Student: The target is the ribonuclease P protein component from Chloroflexota: MLNRKFRLTRSNDFQRVKQKGTSFAHPIMILIKLPNPDPLLRIGISAGRTVGNAVLRNRAKRRMRASLKGFIPQLQIGWDLVFLARKPITDATYTELIGAEKQLLERAGLFKHENESSSG

The starting nanobody is: EVQLVESGGGVVQPGGSLRLSCAASGFLLSKLVMYWYRQAAGIERELIASINIDGTTKYVDSVKGRFTISRDNSENTMYLQMNSLRAEDTGLYYCTARVLLDDDGDTIVAKEYWGQGTLVTVSS

Here is the predicted structure of the unmutated complex.
């Protein structure tokens, strides 16, 4: 169960991020970022009525939530992010979701850059 | 409750070996990227090694070839095998993870957790 503090902060942070954040666009989604002084990474996922009915919106959000979780270990903390689904997301493959998210996160400079070389 | 506990530090001569453990509770370490950091007196913490969900490992150059990170998912424990230890390896060693604090809604919240550290002293 999330702490009550997190719920209240998340609500205000979504509106603040949308109003004051820096946007990065891709054909299937938009990323908006805003600095957060707390040692947290907070990600909001939104699908508006332009995506479609409730079934299509919920599907888009579930797919984005699932794909974004794979990036979280690689991202900088101290950011509030909002990902907004766009209508073409309904026709996107999961690989296209991952690709779009990676491009947006790279363009936004949100990846941790150190220790990227693979060894094993 | 999320908790990370390091152990296995101690005093060792140069050229010696130690194996550090990081026991995790409150989450499955196999589901997250896990990290080792160290901190010498008077300087900032330094990332030294990581192990990804798929088992892929990464190291900074100063420890590459000498240190090996591994994990035992059945014991929910990560390890750092340290060989050919040098005086500059002296410091507090921490494990850390980025844990998801999801509420299953339209949000994902992640927080970074740290152990309290285990001391490694390399002295002649």
């Amino acid at each position: 169960m999330l702490n009550r503090k997190f719920r209240l902060t998340r609500s205000n942070d979504f509106q603040r991020v949308k109003q004051k954040g820096t946007s990065f666009a891709h054909p299937i989604m938009i990323l908006i970022k805003l600095p957060n002084p707390d040692p947290l990474l907070r990600i909001g996922i939104s699908a508006g009525r332009t995506v479609g009915n409730a079934v299509l919106r919920n599907r888009a959000k579930r797919r984005m939530r699932a794909s974004l979780k794979g990036f979280i270990p690689q991202l900088q903390i101290g950011w509030d992010l909002v990902f907004l689904a766009r209508k073409p997301i309904t026709d996107a493959t999961y690989t296209e979701l991952i690709g779009a998210e990676k491009q947006l996160l790279e363009r936004a400079g949100l990846f941790k850059h150190e220790n990227e070389s693979s060894s094993g | 409750e999320v908790q990370l506990v390091e152990s296995g530090g101690g005093v060792v001569q140069p050229g010696g070996s130690l194996r550090l453990s990081c026991a995790a509770s409150g989450f499955l370490l196999s589901k997250l990227v896990m990290y080792w950091y160290r901190q010498a007196a008077g300087i900032e913490r330094e990332l030294i090694a990581s192990i990804n969900i798929d088992g892929t490992t990464k190291y900074v150059d100063s420890v590459k070839g000498r240190f090996t990170i591994s994990r035992d998912n059945s014991e929910n424990t990560m390890y750092l095998q340290m060989n050919s230890l040098r005086a500059e390896d002296t410091g507090l060693y921490y494990c850390t993870a980025r844990v998801l604090l999801d509420d299953d809604g339209d949000t994902i919240v992640a927080k970074e957790y740290w152990g309290q550290g285990t001391l490694v002293t390399v002295s002649s």

All structures and outcomes here are computed predictions, with no binding measurements behind them.

Numbering each chain sequentially, the first step makes the binder edits D102→P and D106→T. D102 only grazes target L2, while D106 pairs backbones with target I45 and forms a salt bridge with target K61. What happens?

Tutor: The variant ranks lower, so the starting design remains the template. No reliable pose emerges. Losing the salt bridge or stiffening CDR3 with proline could each be responsible.

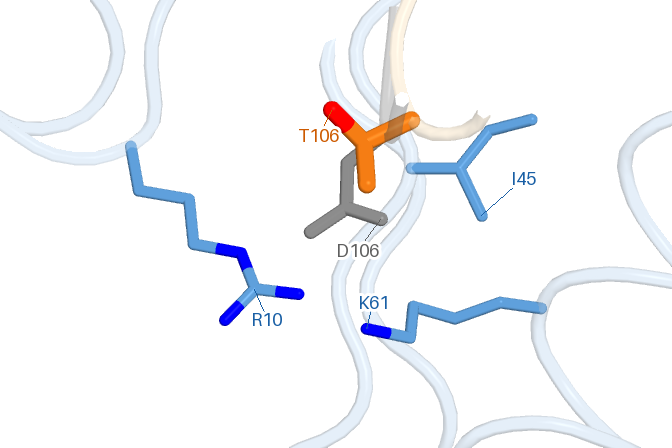
D106→T near target R10, I45 and K61, with the old side chain gray, the new one orange and target residues blue. Throughout, dashed lines are the polar contacts of just the one model drawn; some don't hold up in repeat predictions, and the text doesn't count them.

Student: What about T56→I and T57→S in CDR2? Both threonines brush the target's tail, within S118 to G120.

Tutor: The ranking is essentially unchanged, and the template stays. Neither new residue holds a contact, suggesting that the tail offers little grip here.

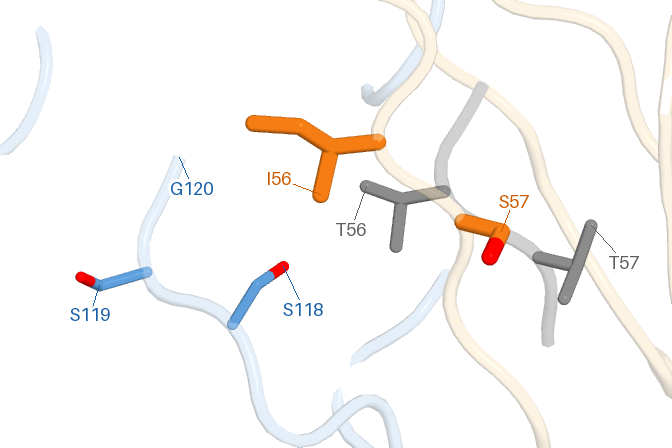
T56→I and T57→S beside target S118, S119 and G120.

Student: Next come T57→I, at that same tail contact, and L100→I in CDR3, where leucine rests against target I72.

Tutor: This pair is expected to enhance affinity, and both edits enter the template. I57 has no lasting contact, and I100 still meets target I72. Binder D103 gains a salt bridge to target R7 and binder K111 reaches target F6, while binder R98 stops packing against target I72. The β-branched isoleucine may reshape CDR3, but neither edit is tested alone.

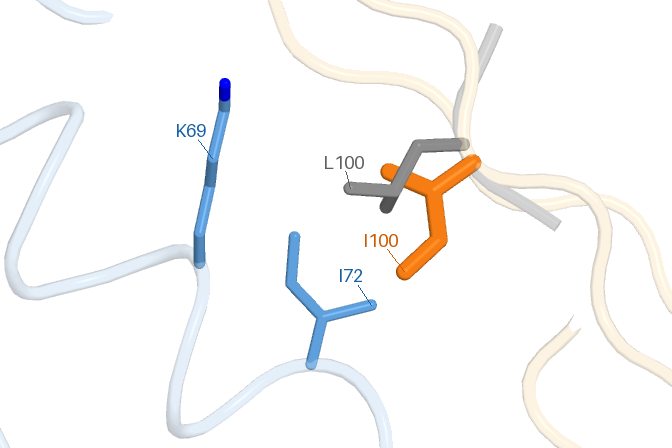
L100→I beside target K69 and I72.

Student: And Y35→R with D102→N? In CDR1, Y35 hydrogen-bonds to the target's P73 backbone and leans on its K112. D102 now forms salt bridges with target R65 and K69.

Tutor: That ranks lower and is dropped. R35 keeps the hydrogen bond and pairs with target E114, but brings positive charge close to target K112. N102 loses the salt bridges, and the recently gained contacts with target R7 and F6 disappear. Both edits plausibly suit this basic surface poorly.

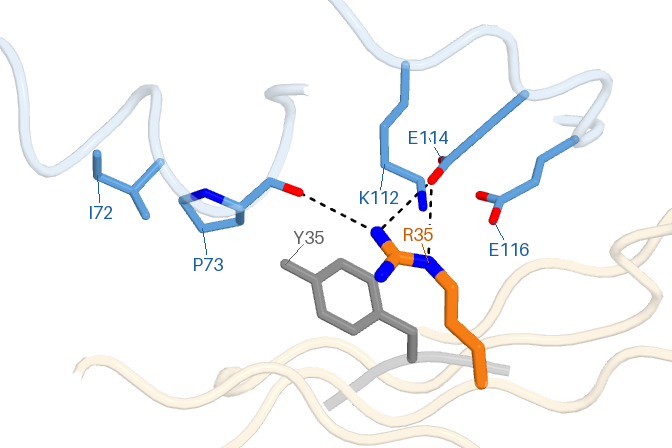
Y35→R among target I72, P73, K112, E114 and E116.

Student: How does D103→E fare, given that aspartate's salt bridge to target R7?

Tutor: Predicted affinity hardly moves, so the template keeps D103. Glutamate retains the bridge and also lies against R7. Binder T107 gains a hydrogen bond to the target's L8 backbone, while binder K111 leaves target F6. Either acid seems to fit.

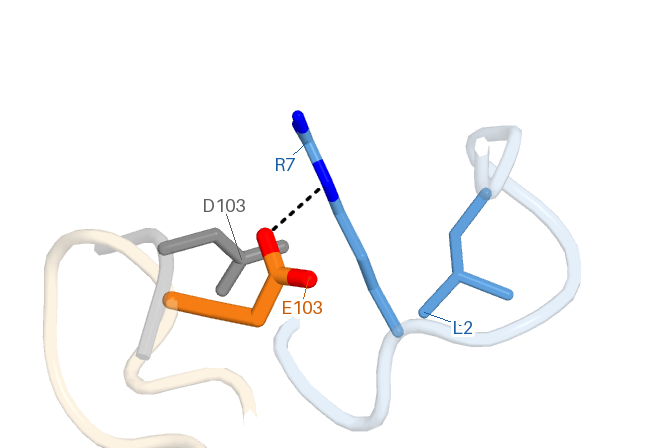
D103→E near target L2 and R7.

Student: The next step combines T107→E and E112→Y in CDR3. T107 sits against target L8 and T9, and E112 against target I77.

Tutor: It is expected to reduce affinity sharply, and neither edit is kept. Without a dependable pose, the contacts cannot say why. Glutamate may bring charge into a snug site, or tyrosine may be too bulky.

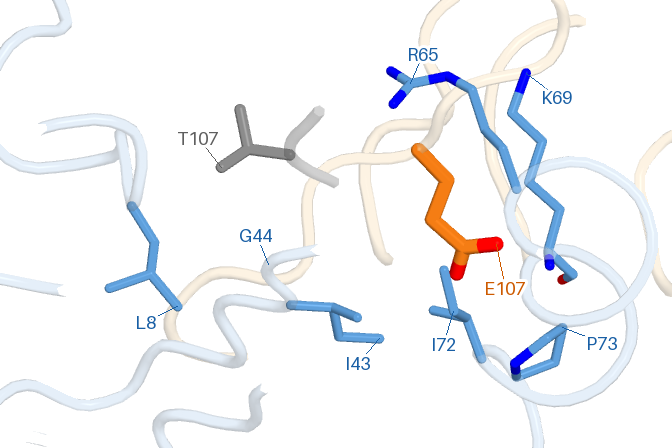
T107→E laid onto the template's pose, near target L8, I43, G44 and R65.

Student: What if T107→A, at that same site, accompanies I100→L, which restores leucine beside target I72?

Tutor: The result ranks lower, leaving the template intact. L100 still meets target I72, but A107 only skims target L8 and I43. Binder R98 adds a hydrogen bond to the target's P73 backbone. Alanine may be too small, although the reversal at 100 could also explain the drop.

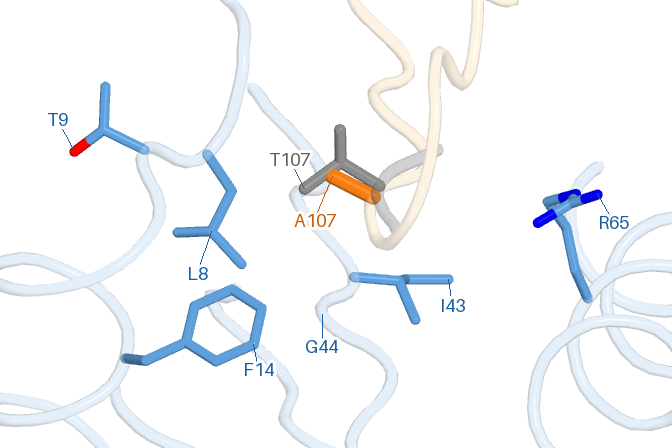
T107→A near target L8, T9 and I43.

Student: Then there is R98→L in CDR3. The arginine hydrogen-bonds to the target backbone at I72 and L75, touches target I77 and lies near target K112.

Tutor: This ranks higher and becomes the template. Leucine gives up the hydrogen bonds but stays against target I77. Relieving repulsion from target K112, with a nonpolar side chain on a nonpolar patch, probably outweighs that loss.

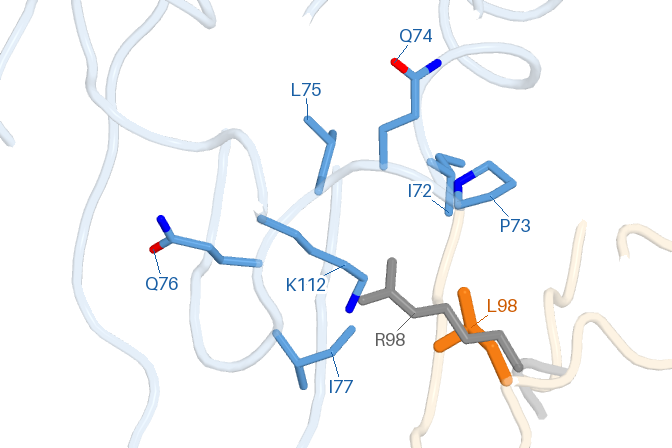
R98→L among target I72, L75, I77 and K112.

Student: How about Y35→H with A110→I? Y35 still contacts target P73 and K112, and A110 pairs backbones with L41 in a target strand.

Tutor: Together they rank far lower and are discarded. Both backbone contacts survive, with H35 against target P73 and I110 against target L41 and I72. However, binder I100 loses target I72, binder L98 reaches target P73, and binder D102 and D103 trade partners, taking target R7 and K69 respectively. Bulk at 110 may displace the loop, though histidine could share the blame.

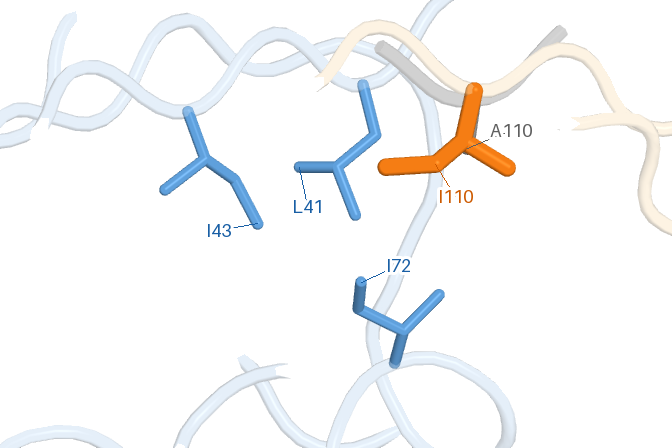
A110→I beside target L41, I43 and I72.

Student: Next are T56→S and D103→P. T56 now has no stable contact, and D103 forms its salt bridge with target R7.

Tutor: They rank about level with the template, which stays. S56 remains free, while P103 rests against target L2 and R7. Binder L98 reaches target I72, and binder D106 gains a salt bridge to target R10. These gains may offset the lost charge pair.

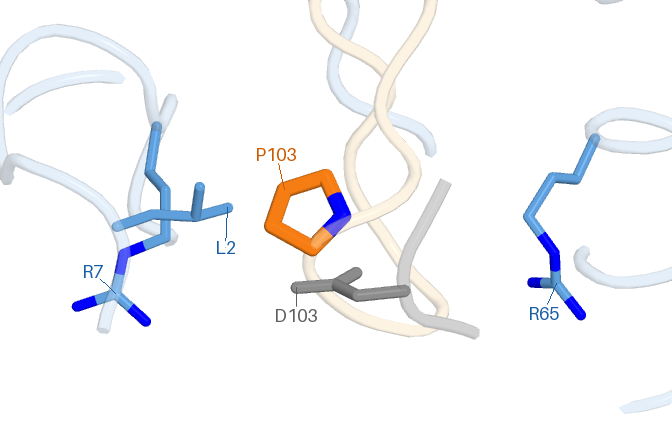
D103→P near target L2, R7 and R65.

Student: And D103→P alone, replacing that same partner of target R7?

Tutor: Again there is no clear change, and it is not adopted. Proline lies against R7, so a salt bridge there appears dispensable. Binder L98 meets target I72 and the binder's D104 backbone bonds to target R65, while binder Y37 loses its hydrogen bond to target K112.

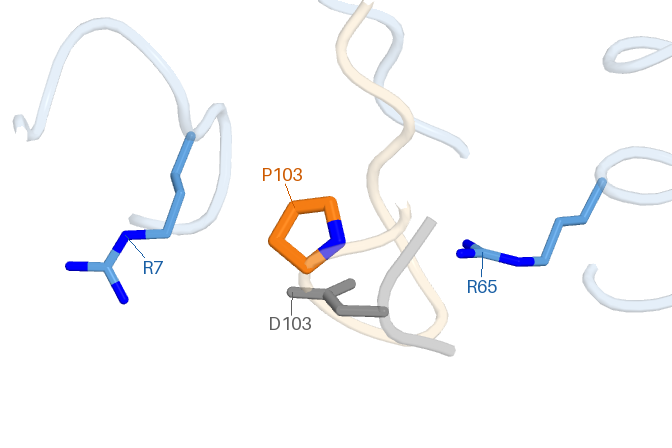
D103→P beside target R7 and R65.

Student: What of T56→S alone, where threonine has no regular partner?

Tutor: Expected affinity is about the same, so the template stands. Serine finds no partner either, which probably explains the tolerance. Elsewhere, binder L98 gains target I72, while binder Y37 and L101 release target K112 and L2 respectively.

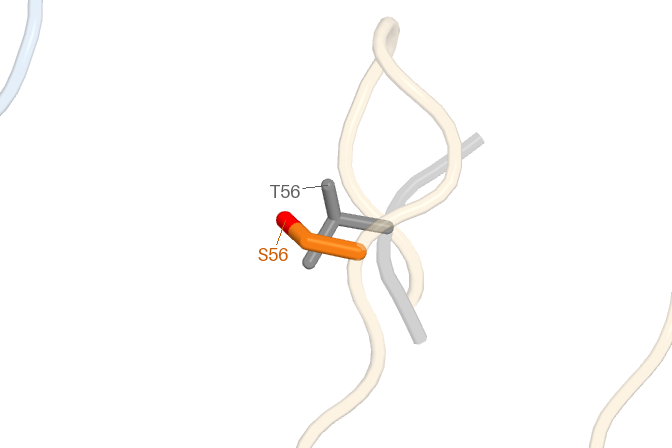
T56→S, with no target residue close enough to draw.

Student: Another step joins N52→F in CDR2 with L98→P. N52 lightly touches target P73, and L98 rests on target I77.

Tutor: These edits are expected to reduce affinity and are left out. F52 meets target Q74, and P98 sits on target P73 instead of I77. Binder D104 gains bonds to target R7 and R65, but binder E112 loses backbone pairing with target P39, and contacts with target K69 and K112 thin out. Proline may distort the base of CDR3, though its effect is not separated from phenylalanine's.

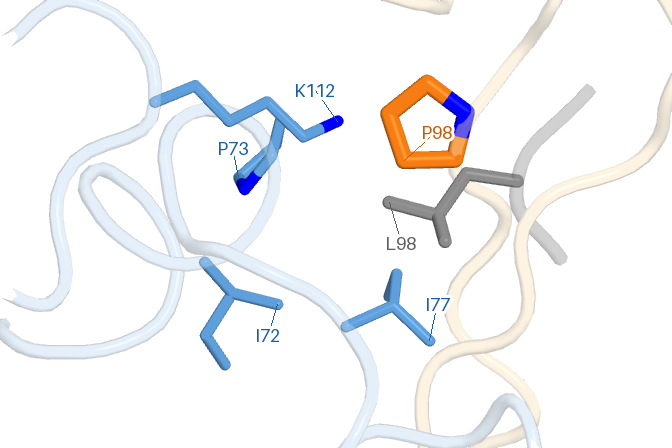
L98→P among target I72, P73, I77 and K112.

Student: What about D104→F and V109→I? D104 just brushes target R65, while V109 lies against target F6, R7 and R42.

Tutor: The ranking holds steady, as does the template. F104 still makes little contact, and I109 exchanges target R42 for L2. Binder L98 again gains target I72 as binder Y37 releases target K112. The added bulk seems to bury little useful surface.

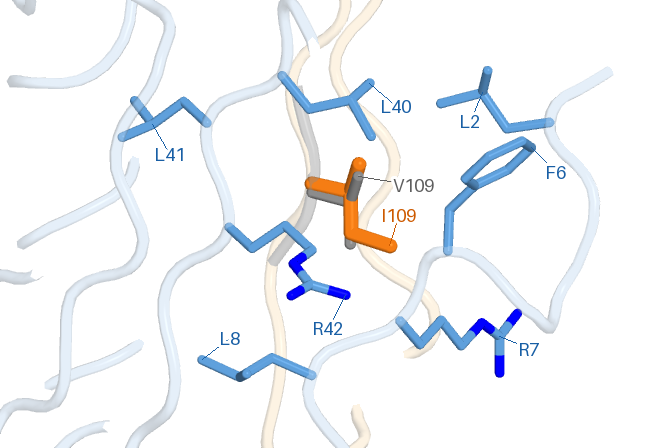
V109→I near target L2, F6, R7 and R42.

Student: And L29→F together with D103→P? L29, in CDR1, has no persistent target contact, and D103 pairs with target R7.

Tutor: This combination ranks higher, and both edits join the template. P103 rests against R7, and the same shifts at binder L98 and Y37 recur. Since D103→P alone is neutral, F29 seems to matter, by itself or with the proline. It holds no target contact, so the interface does not explain the gain.

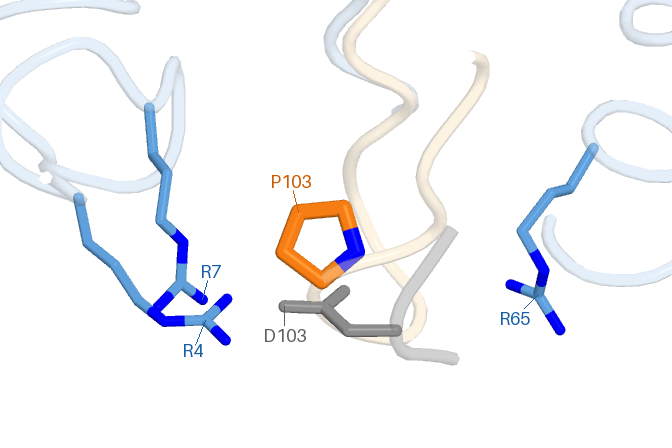
D103→P near target R4, R7 and R65.

Student: Which design is best overall?

Tutor: The one carrying L29→F, T57→I, R98→L, L100→I and D103→P, which ranks far higher than the start and has a confidently predicted interface: EVQLVESGGGVVQPGGSLRLSCAASGFLFSKLVMYWYRQAAGIERELIASINIDGTIKYVDSVKGRFTISRDNSENTMYLQMNSLRAEDTGLYYCTALVILDPDGDTIVAKEYWGQGTLVTVSS

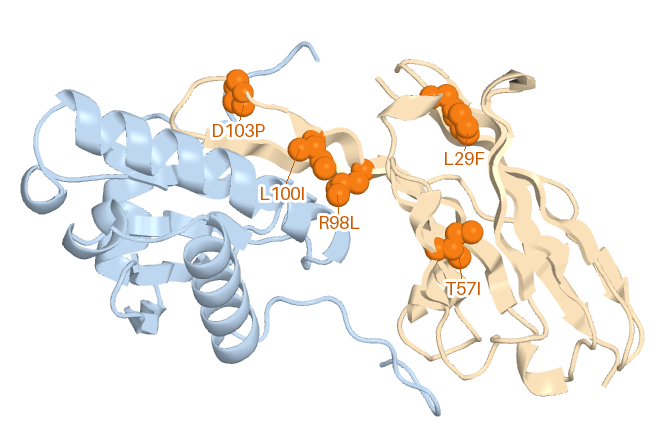
The final complex, with the target pale blue, the binder pale orange and side chains that differ from the start as orange spheres.

Student: So what does this target want from a binder?

Tutor: The predictions favor a CDR3 that runs along the target's strand, with binder D106, I108 and A110 pairing backbones with target I45, I43 and L41. Nonpolar side chains at binder 98, 100 and 108 gather around target I72, with L98 also covering target I77. Aspartates at binder 102 and 106 complement target K69 and K61, and binder Y35 holds target P73 and K112. Binder 56, 103 and 104 tolerate the substitutions tried.

The predictions disfavor arginine at binder 98, near target K112. Less certainly, because the edits come in pairs, they favor keeping binder Y35, T107, E112 and both of those aspartates, keeping 110 small, and avoiding proline at 98.